Nanobody substitutions against a VOC family protein

The surface that this nanobody covers on its target, a VOC family protein from Bacillaceae, runs from an acidic helical stretch, over a leucine- and proline-bearing loop, to a set of strands and their adjoining loops. All three CDRs take part, along with several aromatic framework residues.

Target sequence: METKTQDIIKSKINTVFIHVTDLKRAVDWYADTLGFSVDQEEYKALNDLPVYTFQMGETSLSLDAHKFDDSFVFKPAPHPVCNIHCEDIYKAHEMLKDKKVEILSDVIDLGDLAFFNIKDMDGNVLMMCNG

Starting nanobody: QVQLQESGGGLVQAGGSLRLSCAASGRIDKILLAAWFRQTPGKEREFVAAIVLIRGSTLYADSVKGRLTISRGNAKNTVSLQMNVLKPDDTAVYYCAAKIVVDGTARFYWGQGTQVTVSS

Co-folded model of the target and the binder:
Amino acid sequence: METKTQDIIKSKINTVFIHVTDLKRAVDWYADTLGFSVDQEEYKALNDLPVYTFQMGETSLSLDAHKFDDSFVFKPAPHPVCNIHCEDIYKAHEMLKDKKVEILSDVIDLGDLAFFNIKDMDGNVLMMCNG
Amino acid sequence: QVQLQESGGGLVQAGGSLRLSCAASGRIDKILLAAWFRQTPGKEREFVAAIVLIRGSTLYADSVKGRLTISRGNAKNTVSLQMNVLKPDDTAVYYCAAKIVVDGTARFYWGQGTQVTVSS
Repeated sequence: METKTQDIIKSKINTVFIHVTDLKRAVDWYADTLGFSVDQEEYKALNDLPVYTFQMGETSLSLDAHKFDDSFVFKPAPHPVCNIHCEDIYKAHEMLKDKKVEILSDVIDLGDLAFFNIKDMDGNVLMMCNG
Repeated sequence: QVQLQESGGGLVQAGGSLRLSCAASGRIDKILLAAWFRQTPGKEREFVAAIVLIRGSTLYADSVKGRLTISRGNAKNTVSLQMNVLKPDDTAVYYCAAKIVVDGTARFYWGQGTQVTVSS
């Protein structure tokens, strides 16, 4: 009996990596700006760790500084790395504007879907979206 | 409740070897990262090594490169630290730490520590 692709490769994303230049600054920005929860015991050790993962059910977002990897050259992601859910897209746009986040457009409203893009503290592009 | 327990510490002559083990018990969906830290009295806790399971990589403090090896242990939910060519300066309490997912939530846990003493 032949092994099928879907028996080996599963249709799920374990983590999305976002490359950052300084892990502590990045964790602070994602926590303070987007409201992501931070484990305070891990935060105390953060200067020694190269990755911080925000677990979101079965999928996660991993901030990766590539600490101890001299061959790594940082470049910000020029297109949306991932789509981050907002319950109220217009309020999210207003909140992020008030926090002085670099917002790349007004809300683009397609009727059944609305979004806008932002840049994080290292210039990575993220999509804020209601779907 | 998740708990981390270190074992394998003890007294060893300089140049000798020890293997530390860290076992995670309780309900565990997965381990994202495990690390070893060490502390001597009067000093802050010092990073030793980590295994970053979500990236598939290991990393080491400069002071231990080439002598210490972090790996997954043979038993489920265990991490090992093989310590070779030990020096008196390696004397410390060694702590295991891990970021562990339970029911879609990740938390960072510390073990109780195990004493390693390297005599000259």

Structures and outcomes alike are computed, so statements about binding describe predicted interface quality, untested by experiment. Each design is built on the best so far, the incumbent, and compared with it. Substitutions are always in the nanobody, and numbering runs sequentially along each chain rather than by an antibody scheme.

1. Leu33Ala shortens a CDR1 side chain that rests against target Leu49. The result is a large predicted loss, and the starting nanobody remains the incumbent. The variant cannot be placed reliably on the target. Alanine may be too small to fill this space, whether at the interface or in support of the nanobody's own loops.

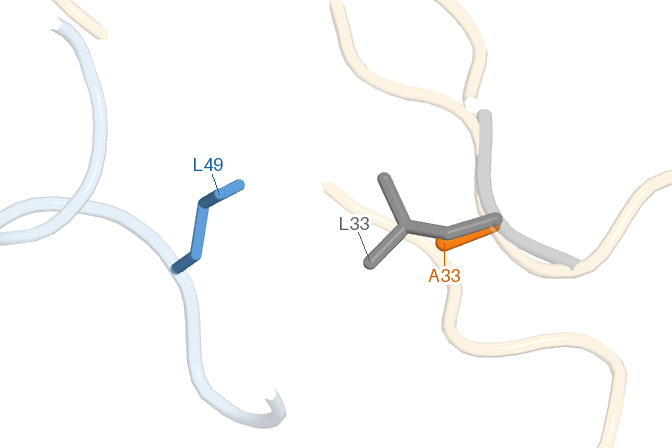
Leu33Ala beside target Leu49, with the old side chain in gray, the new one in orange and the target in blue. The close-ups each come from a single predicted structure, whose polar contacts are dashed; the text goes by what most predictions agree on, which may be fewer bonds.

2. Leu33Thr/Lys99Met/Val101Thr alters the same leucine and two CDR3 residues. Lys99 forms a salt bridge with target Glu42 and a hydrogen bond to the backbone of target Thr53, while Val101 lies against target Gln55. The combination is expected to reduce affinity sharply, and it yields no dependable complex. Methionine can make neither of lysine's polar interactions, a plausible cause, although the threonines may contribute.

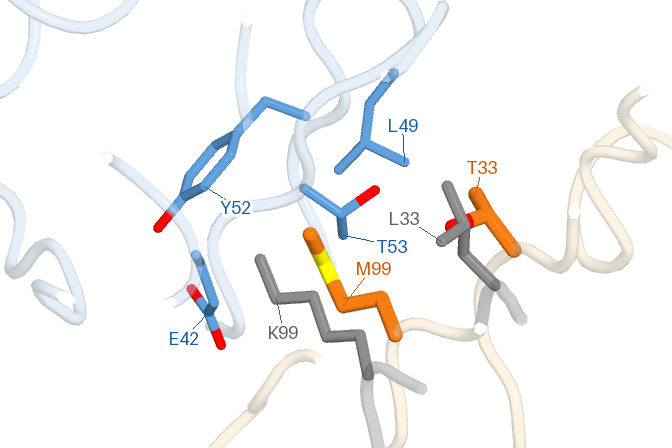
Lys99Met and Leu33Thr with target Glu42, Leu49, Tyr52 and Thr53.

3. Leu32Asn puts an amide where a CDR1 leucine leans on target Thr53. This is expected to enhance affinity, and the design becomes the incumbent. Asn32 hydrogen-bonds to target Thr53 and Gln55, and nanobody Lys99 gains a further bond to Thr53, so the amide probably suits this polar strand. Nanobody Leu33 loses its contact with target Leu49, suggesting that this contact alone does not explain design 1.

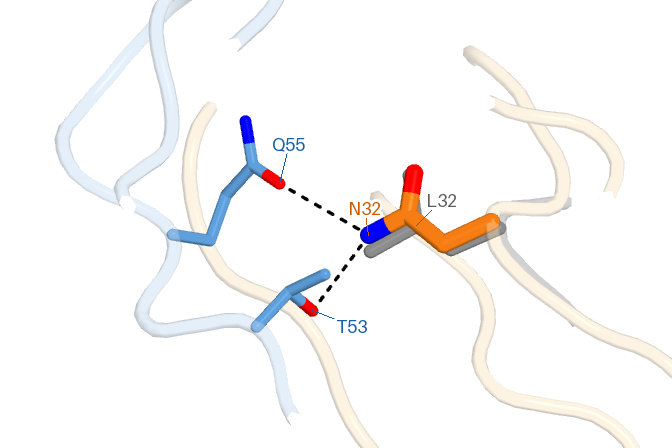
Leu32Asn with target Thr53 and Gln55.

4. Ser57Arg lengthens a CDR2 residue that has no consistent contact with the target. A predicted loss follows, and serine stays. The arginine only grazes target Phe68 and Asp69, while Asn32 and Lys99 of the nanobody lose their newly gained bonds to target Thr53. It seems to offer too little in exchange.

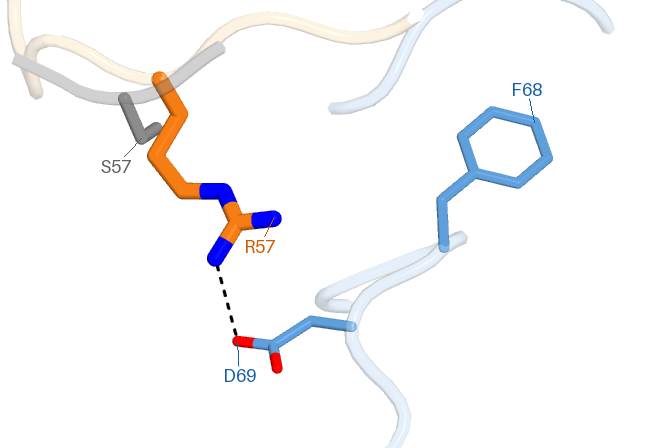
Ser57Arg with target Phe68 and Asp69.

5. Lys30Arg/Lys99Arg/Gly104Ser changes a CDR1 lysine that skims target Asn14, Gln55 and Glu58, the lysine linking target Glu42 and Thr53, and a CDR3 glycine bonded backbone to backbone with target Gly57. The predicted loss is large, and none is kept. Arg30 remains peripheral. Arg99 retains the salt bridge but bonds to the backbone of target Val51 instead of Thr53, Ser104 touches Gly57 without the backbone bond, and nanobody Asn32 loses its hydrogen bonds. Charge is conserved, so disturbed hydrogen-bond geometry is the likelier problem.

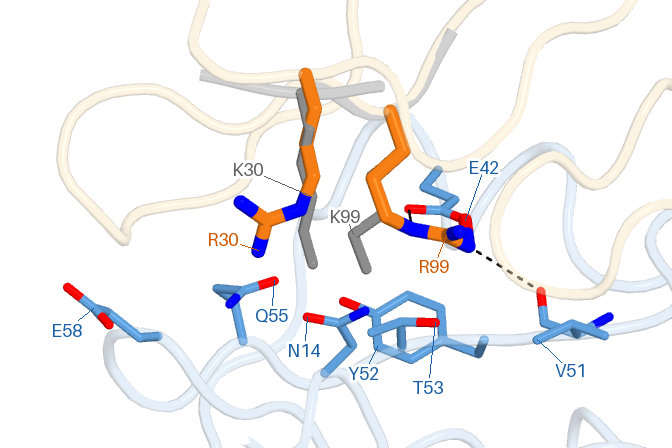
Lys99Arg and Lys30Arg with target Asn14, Glu42, Val51, Thr53, Gln55 and Glu58.

6. Ala50Val enlarges a CDR2 residue that scarcely reaches target Pro50. It brings a predicted gain and joins Asn32 in the incumbent. Valine sits against both Leu49 and Pro50 of the target, although nanobody Phe108 gives up a contact with Leu49. The added methyl groups probably fill spare room beside this hydrophobic loop.

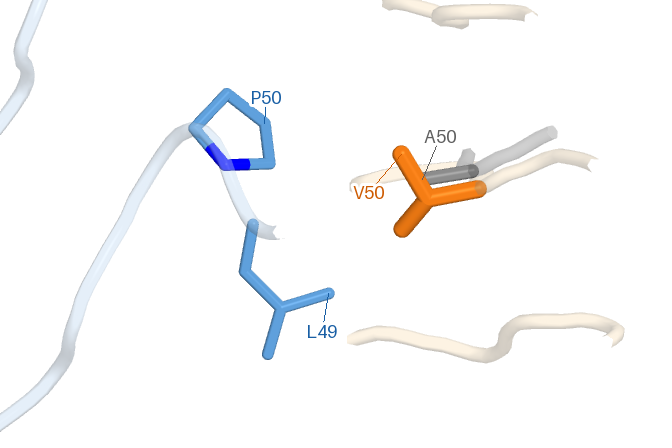
Ala50Val with target Leu49 and Pro50.

7. In Val52Ile/Arg55Glu/Gly104Tyr, the original valine contacts target Pro50, Val51 and Phe68, the arginine pairs with target Asp64 and lies against Phe17 and Phe68, and the glycine bonds to target Gly57. The design is expected to reduce affinity and is dropped. Ile52 keeps the valine's contacts, but Glu55 brings a like charge close to Asp64. Tyr104 trades the backbone bond for packing and a hydrogen bond to target Glu58, and nanobody Asn32 loses its bonds. Repulsion is a reasonable suspect, though it is not tested separately.

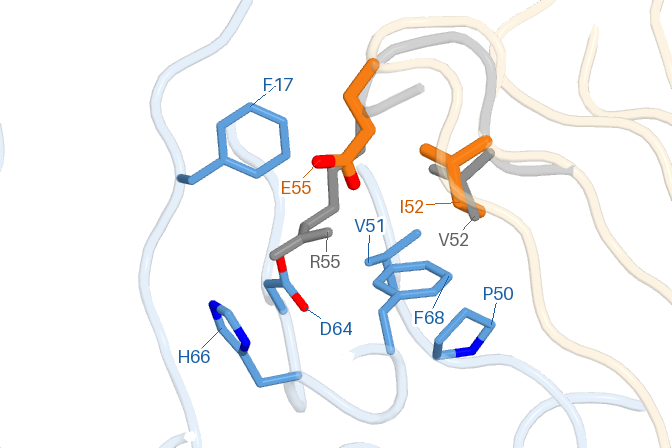
Arg55Glu and Val52Ile with target Phe17, Pro50, Val51, Asp64, His66 and Phe68.

8. Ser57Ile/Leu59Tyr/Phe108Lys replaces a serine that now touches target Phe68, a leucine against target Pro50, Lys67 and Phe68, and a phenylalanine that covers target Glu41 and Glu42 while its backbone bonds to Asp39. With a large predicted loss, the incumbent stands. No trustworthy binding geometry emerges, so the contacts cannot say which substitution is responsible.

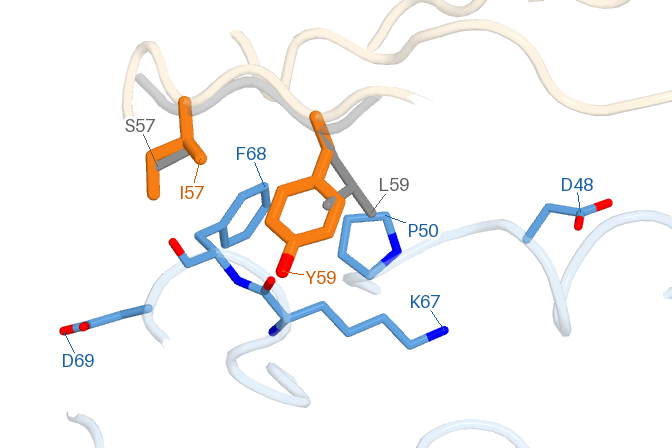
Leu59Tyr and Ser57Ile, overlaid on the earlier design's pose, with target Asp48, Pro50, Lys67, Phe68 and Asp69.

9. Val52Ala/Arg55Asn/Thr58Gln shortens the CDR2 valine on target Pro50, Val51 and Phe68 and the arginine paired with target Asp64, and changes a threonine at the edge of Phe68. The outcome is a predicted loss, so the set is discarded. Ala52 reaches only Val51, and Asn55 makes a neutral hydrogen bond to Asp64. Nanobody Val50 also leaves target Leu49. Thinner packing on the hydrophobic loop may be the cost, despite some new contacts nearby.

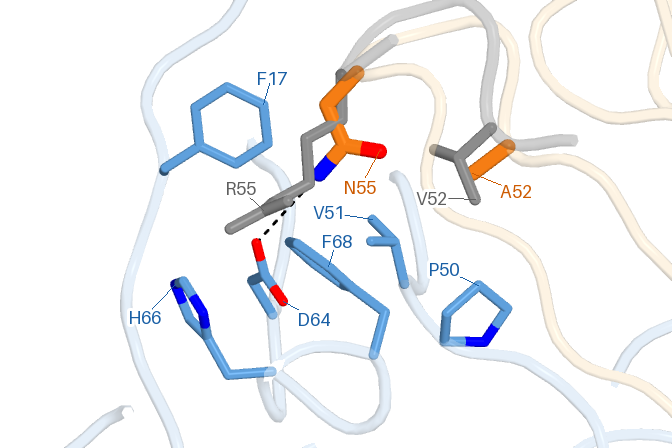
Arg55Asn and Val52Ala with target Phe17, Pro50, Val51, Asp64, His66 and Phe68.

10. Asn32Leu/Arg55Ala/Phe108Leu exchanges the amide bonded to target Thr53 and Gln55, the arginine at target Asp64, and the ring over target Glu41 and Glu42. Together they are expected to reduce affinity greatly, and the incumbent holds. Leu108 keeps the same partners, while Leu32 and Ala55 merely touch target Thr53 and Phe17, respectively. Nanobody Phe37 and Val50 also lose their respective contacts with target Asp48 and Pro50. Several small deficits may be adding up.

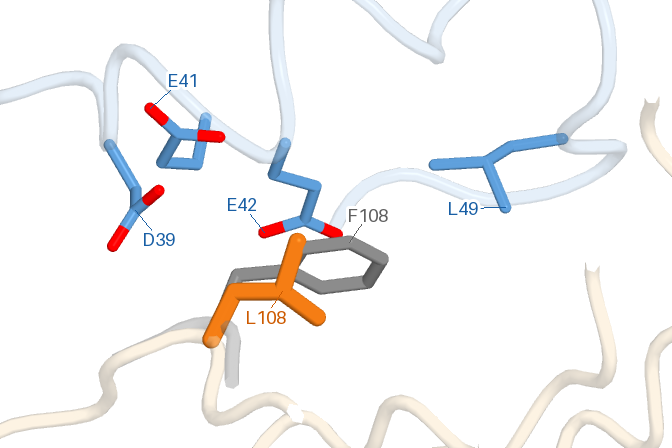
Phe108Leu with target Asp39, Glu41, Glu42 and Leu49.

11. Ser57Arg returns, now with Val50 in the nanobody and the serine resting on target Phe68. Predicted affinity is essentially unchanged, and the substitution is not adopted. Arginine lies against Phe68 and hydrogen-bonds to its backbone. The same bonds to target Thr53 disappear as in design 4, but here the closer engagement of Phe68 may compensate.

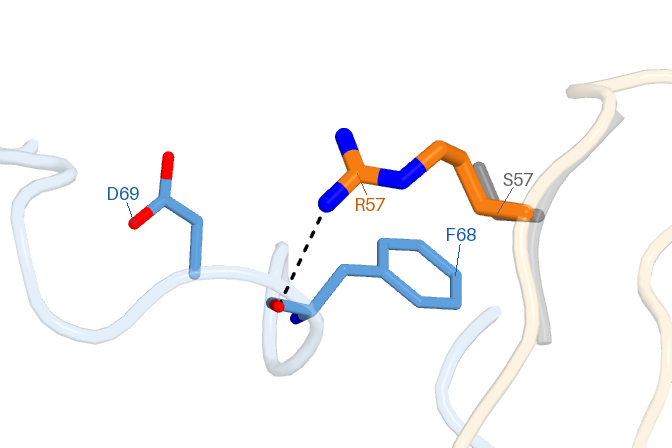
Ser57Arg beside target Phe68 and Asp69.

12. Arg107Asn removes a CDR3 charge that only brushes target Asp39. There is neither a predicted gain nor a loss, and arginine stays. Asparagine is just as marginal a neighbor of Asp39, suggesting that this side chain contributes little.

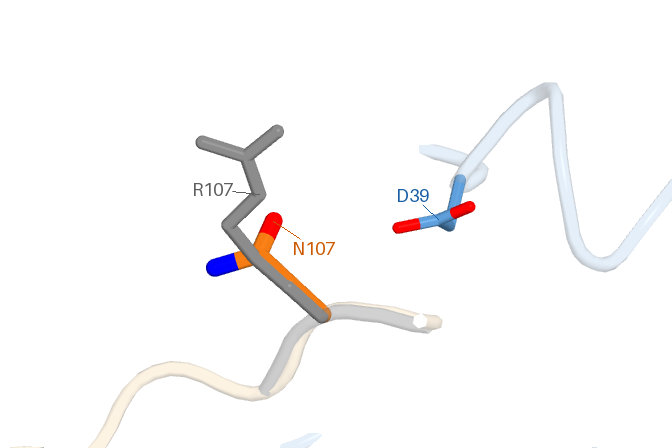
Arg107Asn with target Asp39.

13. Lys99Met, on its own, replaces the lysine that joins target Glu42 to Thr53. It is expected to reduce affinity severely and is rejected. The nanobody no longer has a well-defined position on the target. Since methionine is similar in size, the likely missing element is the ammonium group, which can pair with the helix carboxylate while donating a hydrogen bond to the strand.

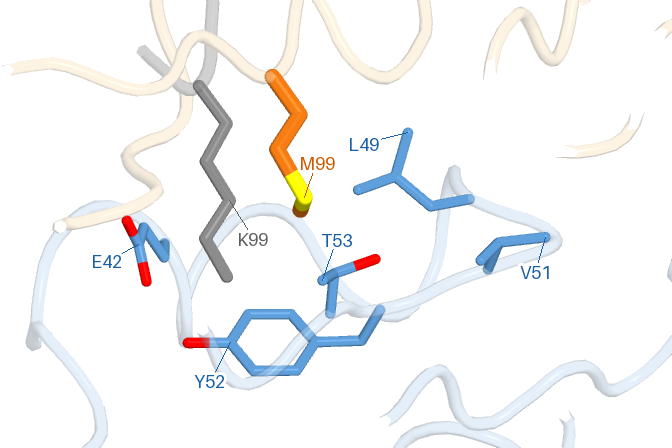
Lys99Met with target Glu42, Leu49, Val51, Tyr52 and Thr53.

14. Asn32Ile/Ser57Arg/Arg107Lys changes the amide bonded to target Thr53 and Gln55, the serine on target Phe68, and the arginine near target Asp39. This gives a predicted gain, and all three enter the incumbent. Ile32 rests on Thr53 without hydrogen bonds, Arg57 contacts Phe68 and forms a salt bridge with target Asp69, and Lys107 stays peripheral. The new ion pair and nonpolar packing may outweigh the lost hydrogen bonds. No single substitution can take the credit, especially as Ser57Arg alone is neutral on the same background.

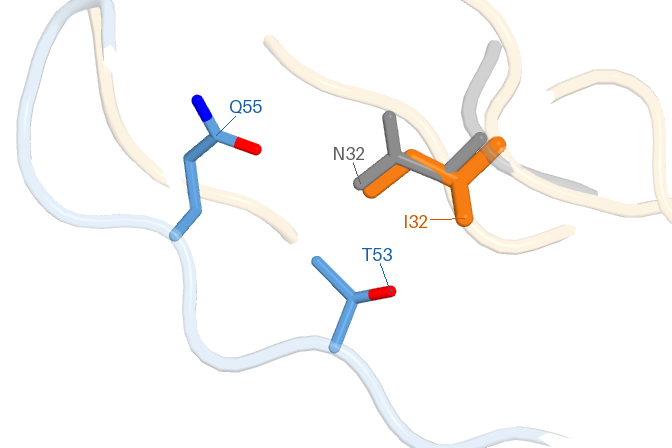
Asn32Ile with target Thr53 and Gln55.

15. Thr105Ile makes a CDR3 residue at the fringe of target Gln55 more hydrophobic. Expected affinity stays level, and threonine is retained. Isoleucine hardly reaches Gln55 either, so it probably buries little additional surface.

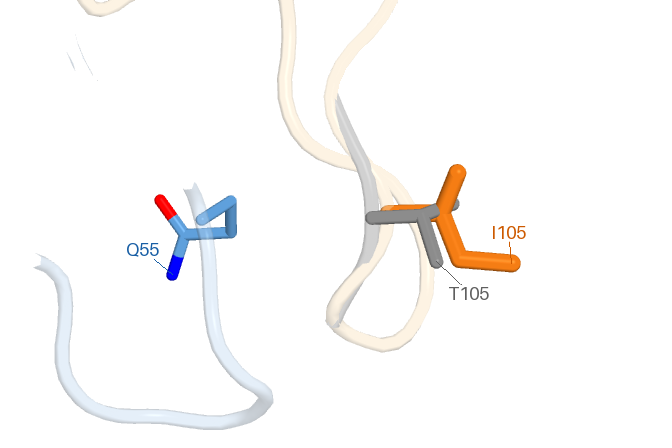
Thr105Ile with target Gln55.

16. Ile32Gln/Thr58Phe/Lys99Asp replaces the isoleucine on target Thr53, the threonine skirting target Phe68, and the lysine paired with target Glu42. A large predicted loss leaves the incumbent in place. There is no reliable complex to inspect, but aspartate would put a shorter, negative side chain near Glu42. That fits design 13, without clearing the other two substitutions.

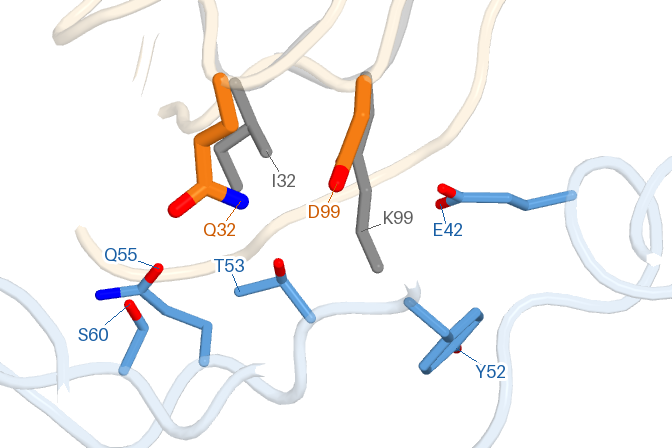
Lys99Asp and Ile32Gln with target Glu42, Tyr52, Thr53, Gln55 and Ser60.

17. Arg55Leu replaces an arginine that lies against target Phe17 and Phe68, pairs with Asp64 and hydrogen-bonds to His66. Predicted affinity is about the same, and the incumbent keeps arginine. Leucine gives up the polar interactions but still touches both rings. Packing apparently suffices here, perhaps because the salt bridge barely repays the cost of stripping water from its charges.

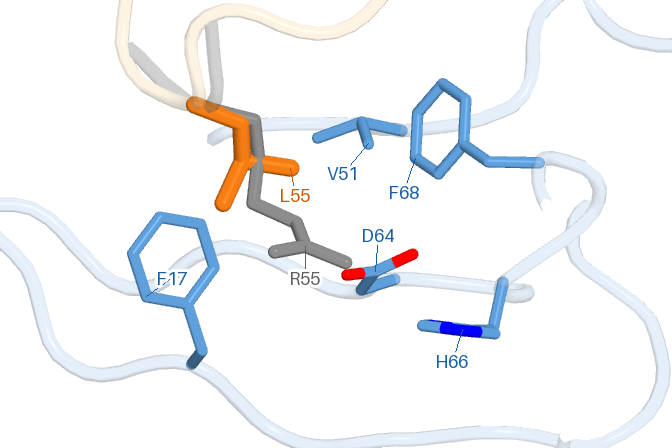
Arg55Leu with target Phe17, Val51, Asp64, His66 and Phe68.

18. Val52Thr/Lys99Arg/Ala106Thr alters the valine on target Pro50, Val51 and Phe68, the lysine between target Glu42 and Thr53, and an alanine against target Gln55. The design is expected to reduce affinity steeply and is set aside. Its placement on the target is uncertain. Arginine may fit the lysine site poorly, as design 5 suggests, though a hydroxyl at nanobody position 52 or extra bulk at 106 could also matter.

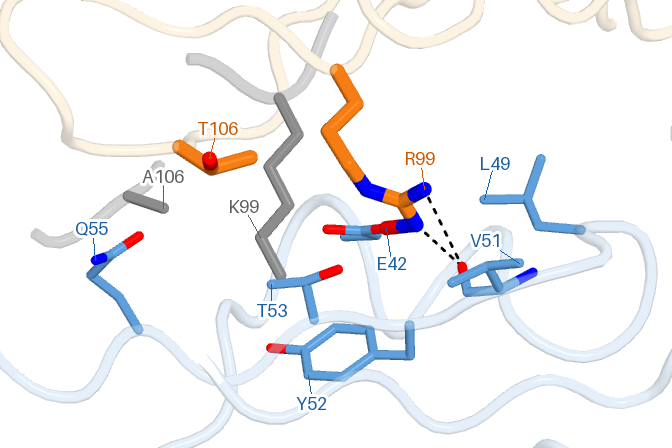
Lys99Arg and Ala106Thr with target Glu42, Leu49, Val51, Tyr52, Thr53 and Gln55.

The best overall is design 14, which differs from the start by Leu32Ile/Ala50Val/Ser57Arg/Arg107Lys. Its interface is confidently modelled, and its predicted gain over the starting nanobody is large.

Final nanobody: QVQLQESGGGLVQAGGSLRLSCAASGRIDKIILAAWFRQTPGKEREFVAVIVLIRGRTLYADSVKGRLTISRGNAKNTVSLQMNVLKPDDTAVYYCAAKIVVDGTAKFYWGQGTQVTVSS

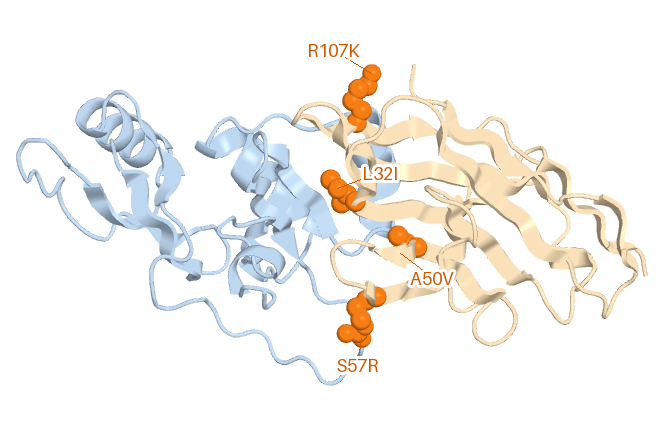
The whole final complex, with the target in pale blue, the nanobody in pale orange and the side chains that differ from the start as orange spheres.

The predictions most clearly favor lysine at nanobody position 99, linking target Glu42 to the Thr53 backbone. Every design that replaces it shows a large predicted loss, although only methionine is tested alone. They also favor leucine over alanine at position 33, and valine over alanine at 50, against target Leu49 and Pro50. Nanobody Val52 and Leu59 extend that hydrophobic patch. The best model further retains the Gly104 backbone bond to target Gly57, and sets nanobody Phe37, Phe47, Phe108 and Trp110 along the acidic helical stretch, though none of these is probed individually.

Elsewhere the predictions allow more choice. Nanobody position 32 accepts asparagine or, in the final combination, isoleucine against target Thr53. Position 55 takes arginine or leucine, both of which reach target Phe17 and Phe68. Arginine at 57 is favored only in the combination where it pairs with target Asp69, and positions 105 and 107 seem to matter little. The models argue against losing the lysine's ammonium group, trimming hydrophobic side chains around the target's Leu49–Pro50 loop and, more tentatively, placing acidic residues opposite target Glu42 or Asp64.